The target is a bacterial FCD domain-containing protein: MPTPFESAQLNLQLFDLRRENVLREARHWFLFEFNPETFDELVNVIRSERNAAFRMVVGYWDMAASLVITGAIDGDAFRAAHGEIFGTFSKIHPFLAQFRTAVNEPEFCKHMEAVVLAAPDAEGILSRRREALRAAAKSRLTERRSSPAN

The starting minibinder has 67 residues: MESRLRRELKKAAKENGISIDDLSEFSPLYEIVFERYGDDDGYELDEDEINSLIAILISYVKAVKKQ

Predicted starting complex, target first:
């Protein structure tokens, strides 16, 4: 099993990986511009030009979470260092069962789900993150509409 | 002058009961983090990124002290 130092280096590598410019833009969009209120809104994203950004963000976090599932990183340390995973998963969680069926991927996000739901009060955290991100998105949309035209 | 990352780490260490001696035990990981991110020189860190790095360092010390 990895030493504390080896696990910490993996956590640093995960931090570095998500700072890559294309992934940084995709994560920003996912957190602050992507707010599906219905299952149909979620499905429409995968049919849009944002599908690549969606898959990139989900793929990154599910890969990162797999390091916890395999024992390479301690779960408590991971959740402390990478709290964004809660905000990310909060947008998919209400629709996950329907989504897995609709796209015929029964294991979609399984590592991310396992790691997030292992947290104390995970459902409460997810609910609060979802509401906070919804509120932030509405504020950004209102500001955009209020800006001088053009 | 002291970097923002170093100031926040000292604050977090105090809040977690981590002493100066514990910080010296960080030595290899501490050096890696501060060599890479210590001066904000082209890797602009936001608040969430600073908190992530601090959590990584604090979690490491806690894990070493459990051994």
């Amino acid at each position: 099993m990895p030493t504390p130092f080896e696990s910490a280096q993996l956590n640093l590598q995960l931090f570095d990986l998500r700072r890559e410019n294309v992934l940084r833009e995709a994560r920003h969009w996912f957190l602050f511009e992507f707010n599906p209120e219905t299952f149909d809104e979620l499905v429409n994203v995968i049919r849009s030009e944002r599908n690549a950004a969606f898959r990139m963000v989900v793929g990154y976090w599910d890969m990162a979470a797999s390091l916890v599932i395999t024992g390479a990183i301690d779960g408590d340390a991971f959740r402390a260092a990478h709290g964004e995973i809660f905000g990310t998963f909060s947008k998919i969680h209400p629709f996950l069962a329907q989504f897995r069926t609709a796209v015929n991927e029964p294991e979609f996000c399984k590592h991310m789900e396992a790691v997030v739901l292992a947290a104390p009060d995970a459902e409460g955290i997810l609910s609060r993150r979802r509401e906070a991100l919804r509120a932030a998105a509405k504020s950004r949309l209102t500001e955009r509409r209020s800006s001088p035209a053009n | 002058m002291e970097s923002r990352l170093r100031r926040e780490l000292k604050k977090a260490a105090k809040e977690n009961g981590i002493s100066i001696d514990d910080l010296s035990e960080f030595s290899p990981l501490y050096e890696i983090v501060f060599e890479r991110y210590g001066d904000d020189d082209g890797y602009e860190l936001d608040e969430d990124e600073i908190n992530s790095l601090i959590a990584i360092l604090i979690s490491y010390v806690k894990a070493v002290k459990k051994q």

The site is mostly helical, with a nonpolar stretch (target Pro4, Phe5, Ala8, Leu12, Phe15 and Ala81) bordered by charged residues, including Asp16, Arg18 and Arg19. The binder covers it with helices 2 and 3 and their connecting loop. All structures and changes in binding here are computed, not measured.

## Variant 1

Isoleucine 32 to lysine, arginine 36 to valine and glutamate 49 to leucine give a far poorer predicted binder. No reliable complex emerges, but neither Val36 nor Leu49 could keep the original salt bridges to target Asp16 and Arg19.

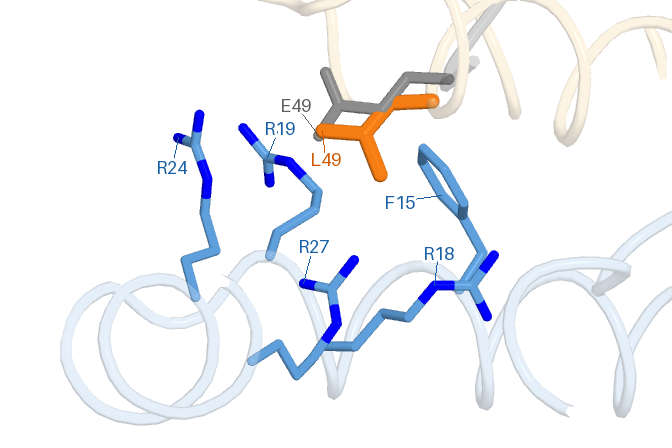
Binder glutamate 49 (gray) to leucine (orange), with target Phe15, Arg19 and Arg24 in blue. The close-ups each come from a single predicted structure, whose polar contacts are dashed; the discussion ignores those that don't recur across predictions.

## Variant 2

With glutamate 49 to aspartate, isoleucine 56 to arginine and serine 59 to methionine, the predicted binder is much poorer. Its placement is uncertain. Binder Ile56 normally sits against target Asn11, Leu12 and Ala81, where a bulky, charged arginine probably fits badly.

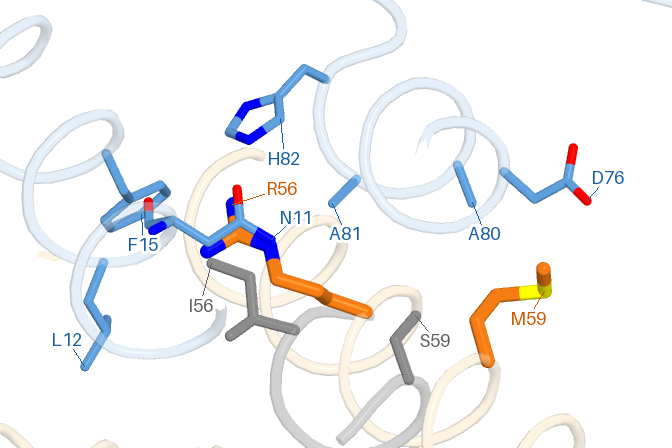
Isoleucine 56 to arginine and serine 59 to methionine, near target Asn11, Leu12 and Ala81.

## Variant 3

Isoleucine 32 to glutamine, glutamate 44 to aspartate and lysine 66 to alanine make a better predicted binder, which becomes the parent sequence. On helix 2, position 32 trades packing against target Phe5 for a hydrogen bond to Gln9. Loop residue 44 shifts its backbone hydrogen bond from target Arg19 to Arg24, while 66 stays clear. The amide pairing may help, though no replacement is isolated.

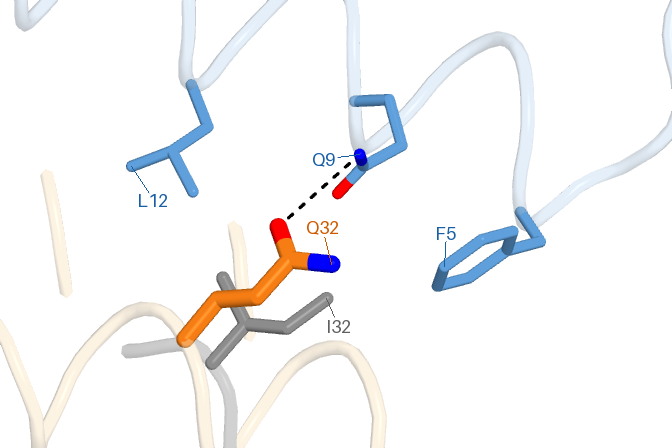
Isoleucine 32 to glutamine, with target Phe5, Gln9 and Leu12.

## Variant 4

Changing arginine 36 to methionine, glutamate 49 to lysine and leucine 53 to phenylalanine yields a far poorer predicted binder, with no dependable structure. In the parent sequence, Arg36 pairs with target Asp16, Glu49 with target Arg19 and Arg24, and Leu53 touches target Phe15. Lost charge pairing is a plausible cause.

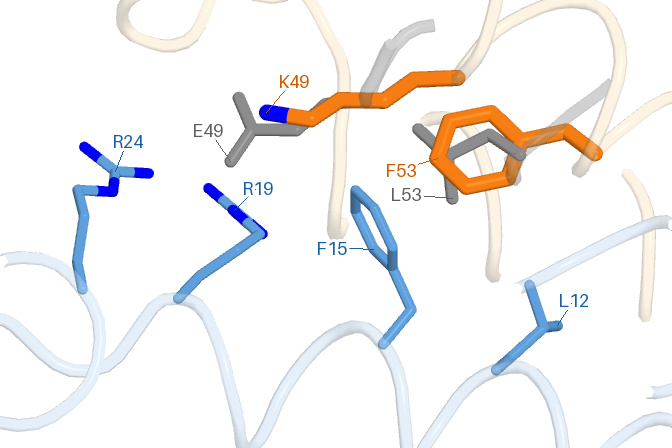
Glutamate 49 to lysine and leucine 53 to phenylalanine, beside target Phe15, Arg19 and Arg24.

## Variant 5

Glutamate 49 to lysine with tyrosine 60 to isoleucine is a much poorer predicted binder. The complex is unresolved, but the replacements reverse a charge facing target arginines and remove the ring covering target Pro4, Phe5 and Ala8.

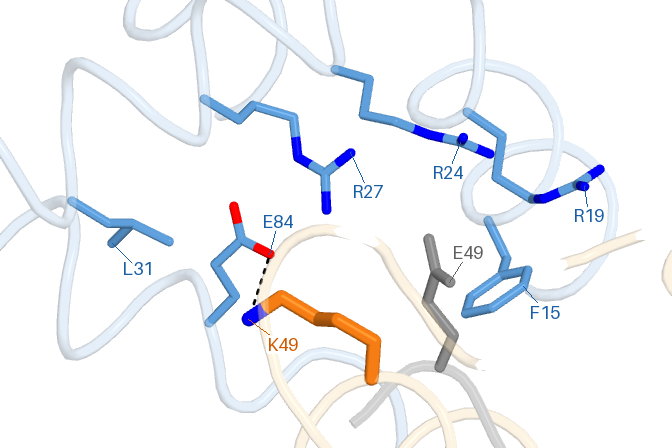
Glutamate 49 to lysine, with target Arg19, Arg24 and Arg27.

## Variant 6

Leucine 45 to tryptophan, glutamate 49 to tyrosine and isoleucine 56 to glutamine produce a far poorer predicted binder that docks unconvincingly. Binder Leu45 only grazes the target, so likelier costs are losing the acid at 49 and the nonpolar packing of 56 against target Asn11 and Ala81.

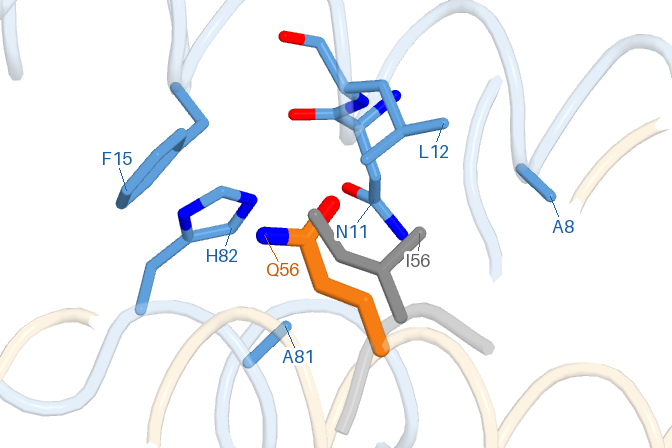
Isoleucine 56 to glutamine, among target Asn11, Leu12 and Ala81.

## Variant 7

After glutamate 49 to glutamine, isoleucine 56 to serine and glutamine 67 to valine, the design is a much poorer predicted binder. No trustworthy arrangement results. Neutral Gln49 cannot form salt bridges, small Ser56 probably leaves a gap, and the terminal contact with target Pro4 may also change.

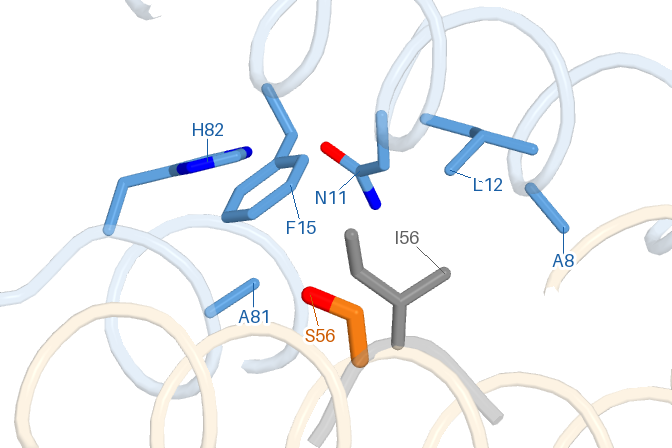
Isoleucine 56 to serine, laid onto the parent's pose, with target Asn11, Phe15 and Ala81.

## Variant 8

Glutamine 32 to arginine, leucine 53 to alanine and alanine 55 to lysine leave a far poorer predicted binder of uncertain orientation. Plausibly, Ala53 falls short of target Phe15, Lys55 crowds target Ala80 and Ala81, and Arg32 disturbs the bond to target Gln9.

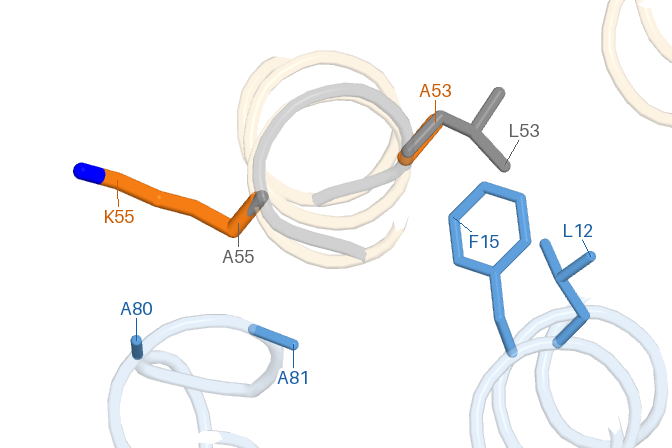
Alanine 55 to lysine and leucine 53 to alanine, near target Phe15, Ala80 and Ala81.

## Variant 9

Combining glycine 42 to aspartate, serine 52 to asparagine and isoleucine 54 to leucine gives a poorer predicted binder. Binder Asn52 keeps serine's hydrogen bonds to target Arg18 and the Ala81 backbone, adding packing against Ala81. Positions 42 and 54 stay off the target, so the contacts do not explain the decline.

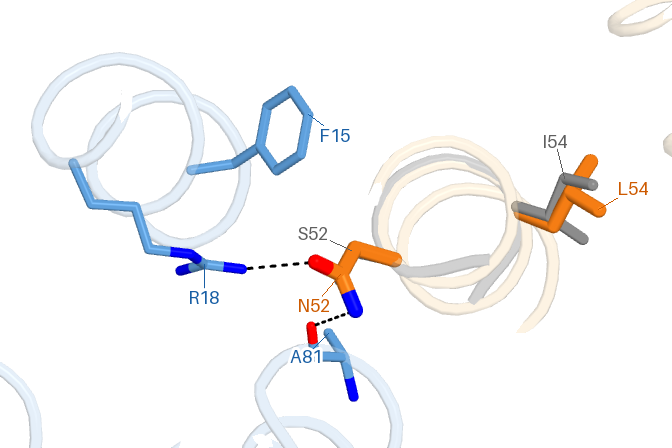
Serine 52 to asparagine and isoleucine 54 to leucine, with target Phe15, Arg18 and Ala81.

## Variant 10

Glutamine 32 to glutamate and alanine 63 to glutamate make a comparable predicted binder, and the parent sequence stays. Position 32 exchanges its bond to target Gln9 for contact with Leu12, suggesting that bond is dispensable. Position 63 still touches target Pro4 but brings a like charge near Asp74.

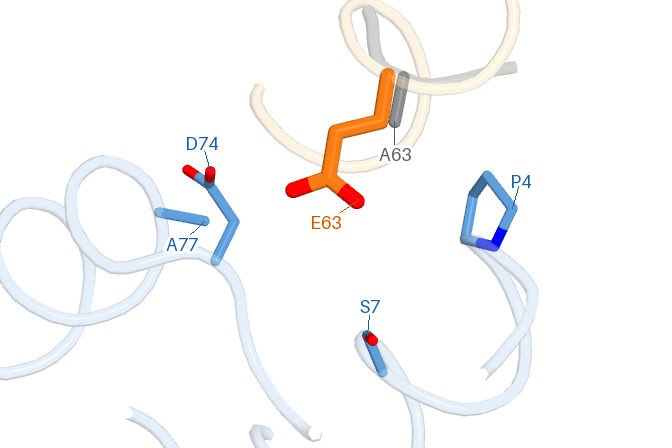
Alanine 63 to glutamate, beside target Pro4 and Asp74.

## Variant 11

With aspartate 44 to isoleucine and leucine 53 to arginine, the predicted binder is far poorer. Position 44 loses its backbone bond to target Arg24 and meets His28 instead. Binder Arg53 still reaches target Phe15 but lies near Arg19, probably repelling it. Despite gains elsewhere, helix 2 loses its packing against target Phe5.

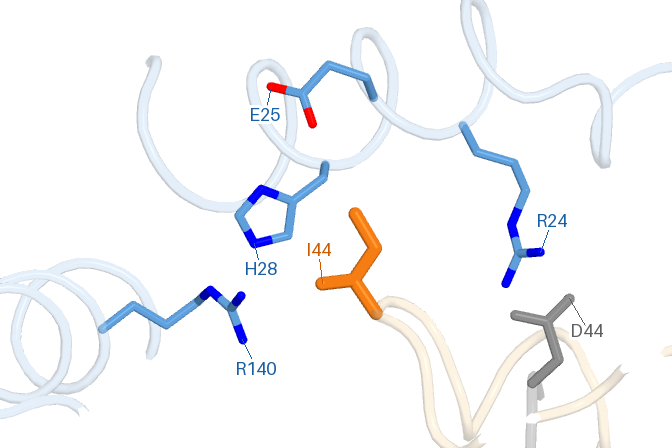
Aspartate 44 to isoleucine, with the old binder laid onto the new pose, near target Arg24 and His28.

## Variant 12

Leucine 45 to glutamine plus glutamate 49 to lysine is a poorer predicted binder. Position 45 loses its glancing contacts, and 49 stays against target Phe15 without the salt bridges to Arg19 and Arg24. A new bridge from binder Asp48 to target Arg18 may soften the loss.

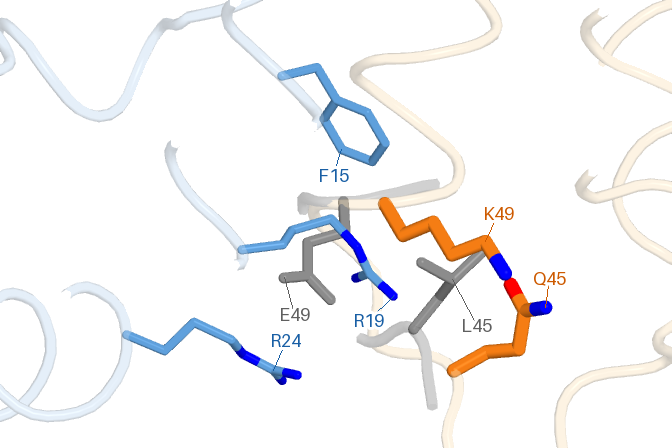
Glutamate 49 to lysine and leucine 45 to glutamine, with target Phe15, Arg19 and Arg24.

## Variant 13

Leucine 23 to valine and isoleucine 56 to methionine give a better predicted binder, and both carry forward. Binder Met56 keeps target Asn11 and Ala81 and also reaches Leu12 and Phe15, while position 23 remains outside the interface. The longer, flexible nonpolar chain probably fills this space better, although binder Leu29 leaves target Phe5 and binder Ser52 releases target Arg18.

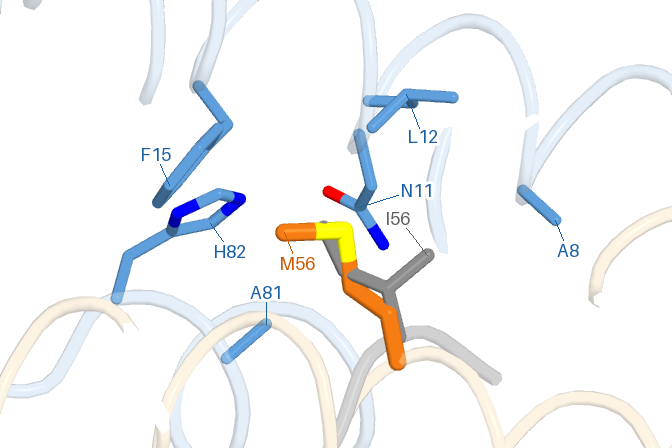
Isoleucine 56 to methionine, among target Asn11, Leu12, Phe15 and Ala81.

## Variant 14

Changing tyrosine 43 to valine, aspartate 48 to glutamate and serine 59 to threonine yields a better predicted binder and a new parent sequence. Where Asp48 has no lasting contact, the longer Glu48 forms salt bridges with target Arg18 and Arg27, despite lying against acidic Glu84. Binder Thr59 settles onto target Ala77, and binder Val43 brushes target Arg19. Binder Ser52 regains target Arg18, while binder Ala55 leaves target Ala80. Glutamate's reach is an attractive explanation, but the replacements are not tested separately.

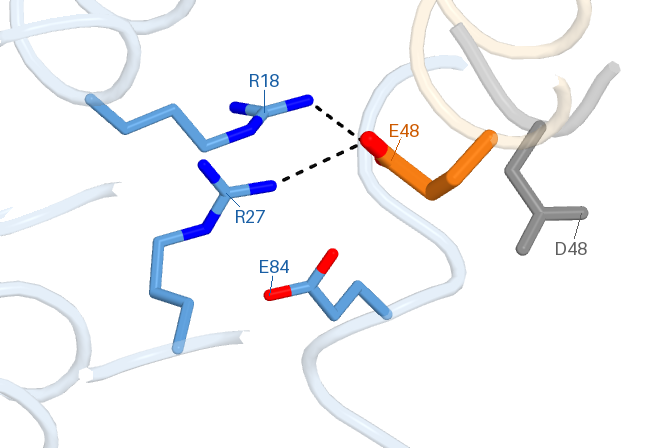
Aspartate 48 to glutamate, with target Arg18, Arg27 and Glu84.

## Variant 15

Arginine 36 to tryptophan and aspartate 46 to leucine make a far poorer predicted binder. Binder Trp36 rests against target Leu12 and Asp16 without the salt bridge, and Leu46 replaces an acid beside target Arg24. Binder Glu48 and Ser52 also lose their bonds to target Arg18. Added packing apparently cannot repay these polar losses.

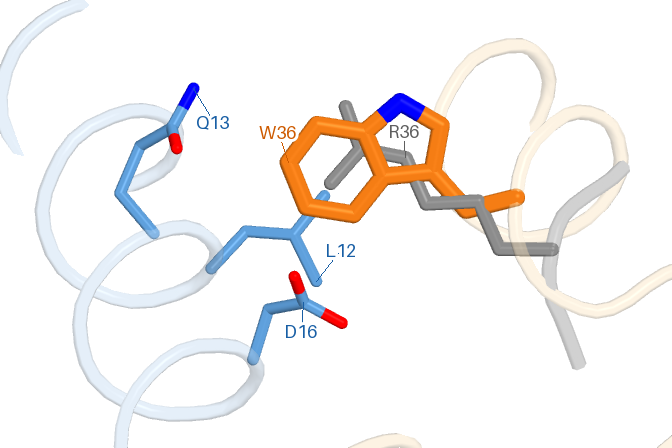
Arginine 36 to tryptophan, near target Leu12, Gln13 and Asp16.

## Variant 16

Methionine 1 to serine, glutamate 8 to arginine and arginine 36 to lysine give a similar predicted binder and are not kept. Binder positions 1 and 8 do not engage the target. Lys36 preserves the salt bridge to target Asp16, suggesting that charge matters more here than arginine's shape.

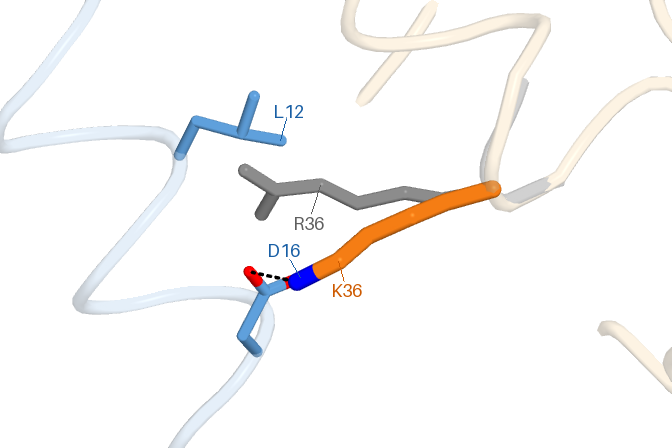
Arginine 36 to lysine, with target Leu12 and Asp16.

## The resulting design

The best design is variant 14, a far better predicted binder than the start, carrying the replacements from variants 3, 13 and 14: MESRLRRELKKAAKENGISIDDVSEFSPLYEQVFERYGDDDGVDLDEEEINSLIAMLITYVKAVKAQ

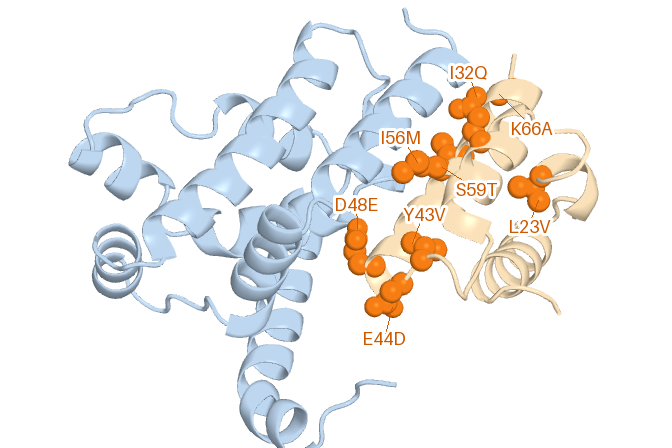
The final complex, with the target pale blue, the binder pale orange and changed side chains as orange spheres.

The predictions favor a nonpolar center on helix 3: Leu53 against target Phe15, flexible Met56 among target Leu12, Phe15 and Ala81, and Tyr60 over target Pro4 and Phe5. Compact binder residues Ser52 and Thr59 suit the surface around target Ala81 and Ala77, and binder position 32 can be polar.

Around that center they favor matched charges, with glutamates at binder positions 48 and 49 for the target's arginines, and arginine or lysine at 36 for target Asp16. Although every variant combines replacements, the predictions argue against removing the charge at 36 or 49, making 56 polar, or putting positive charge at 53, 55 or 56.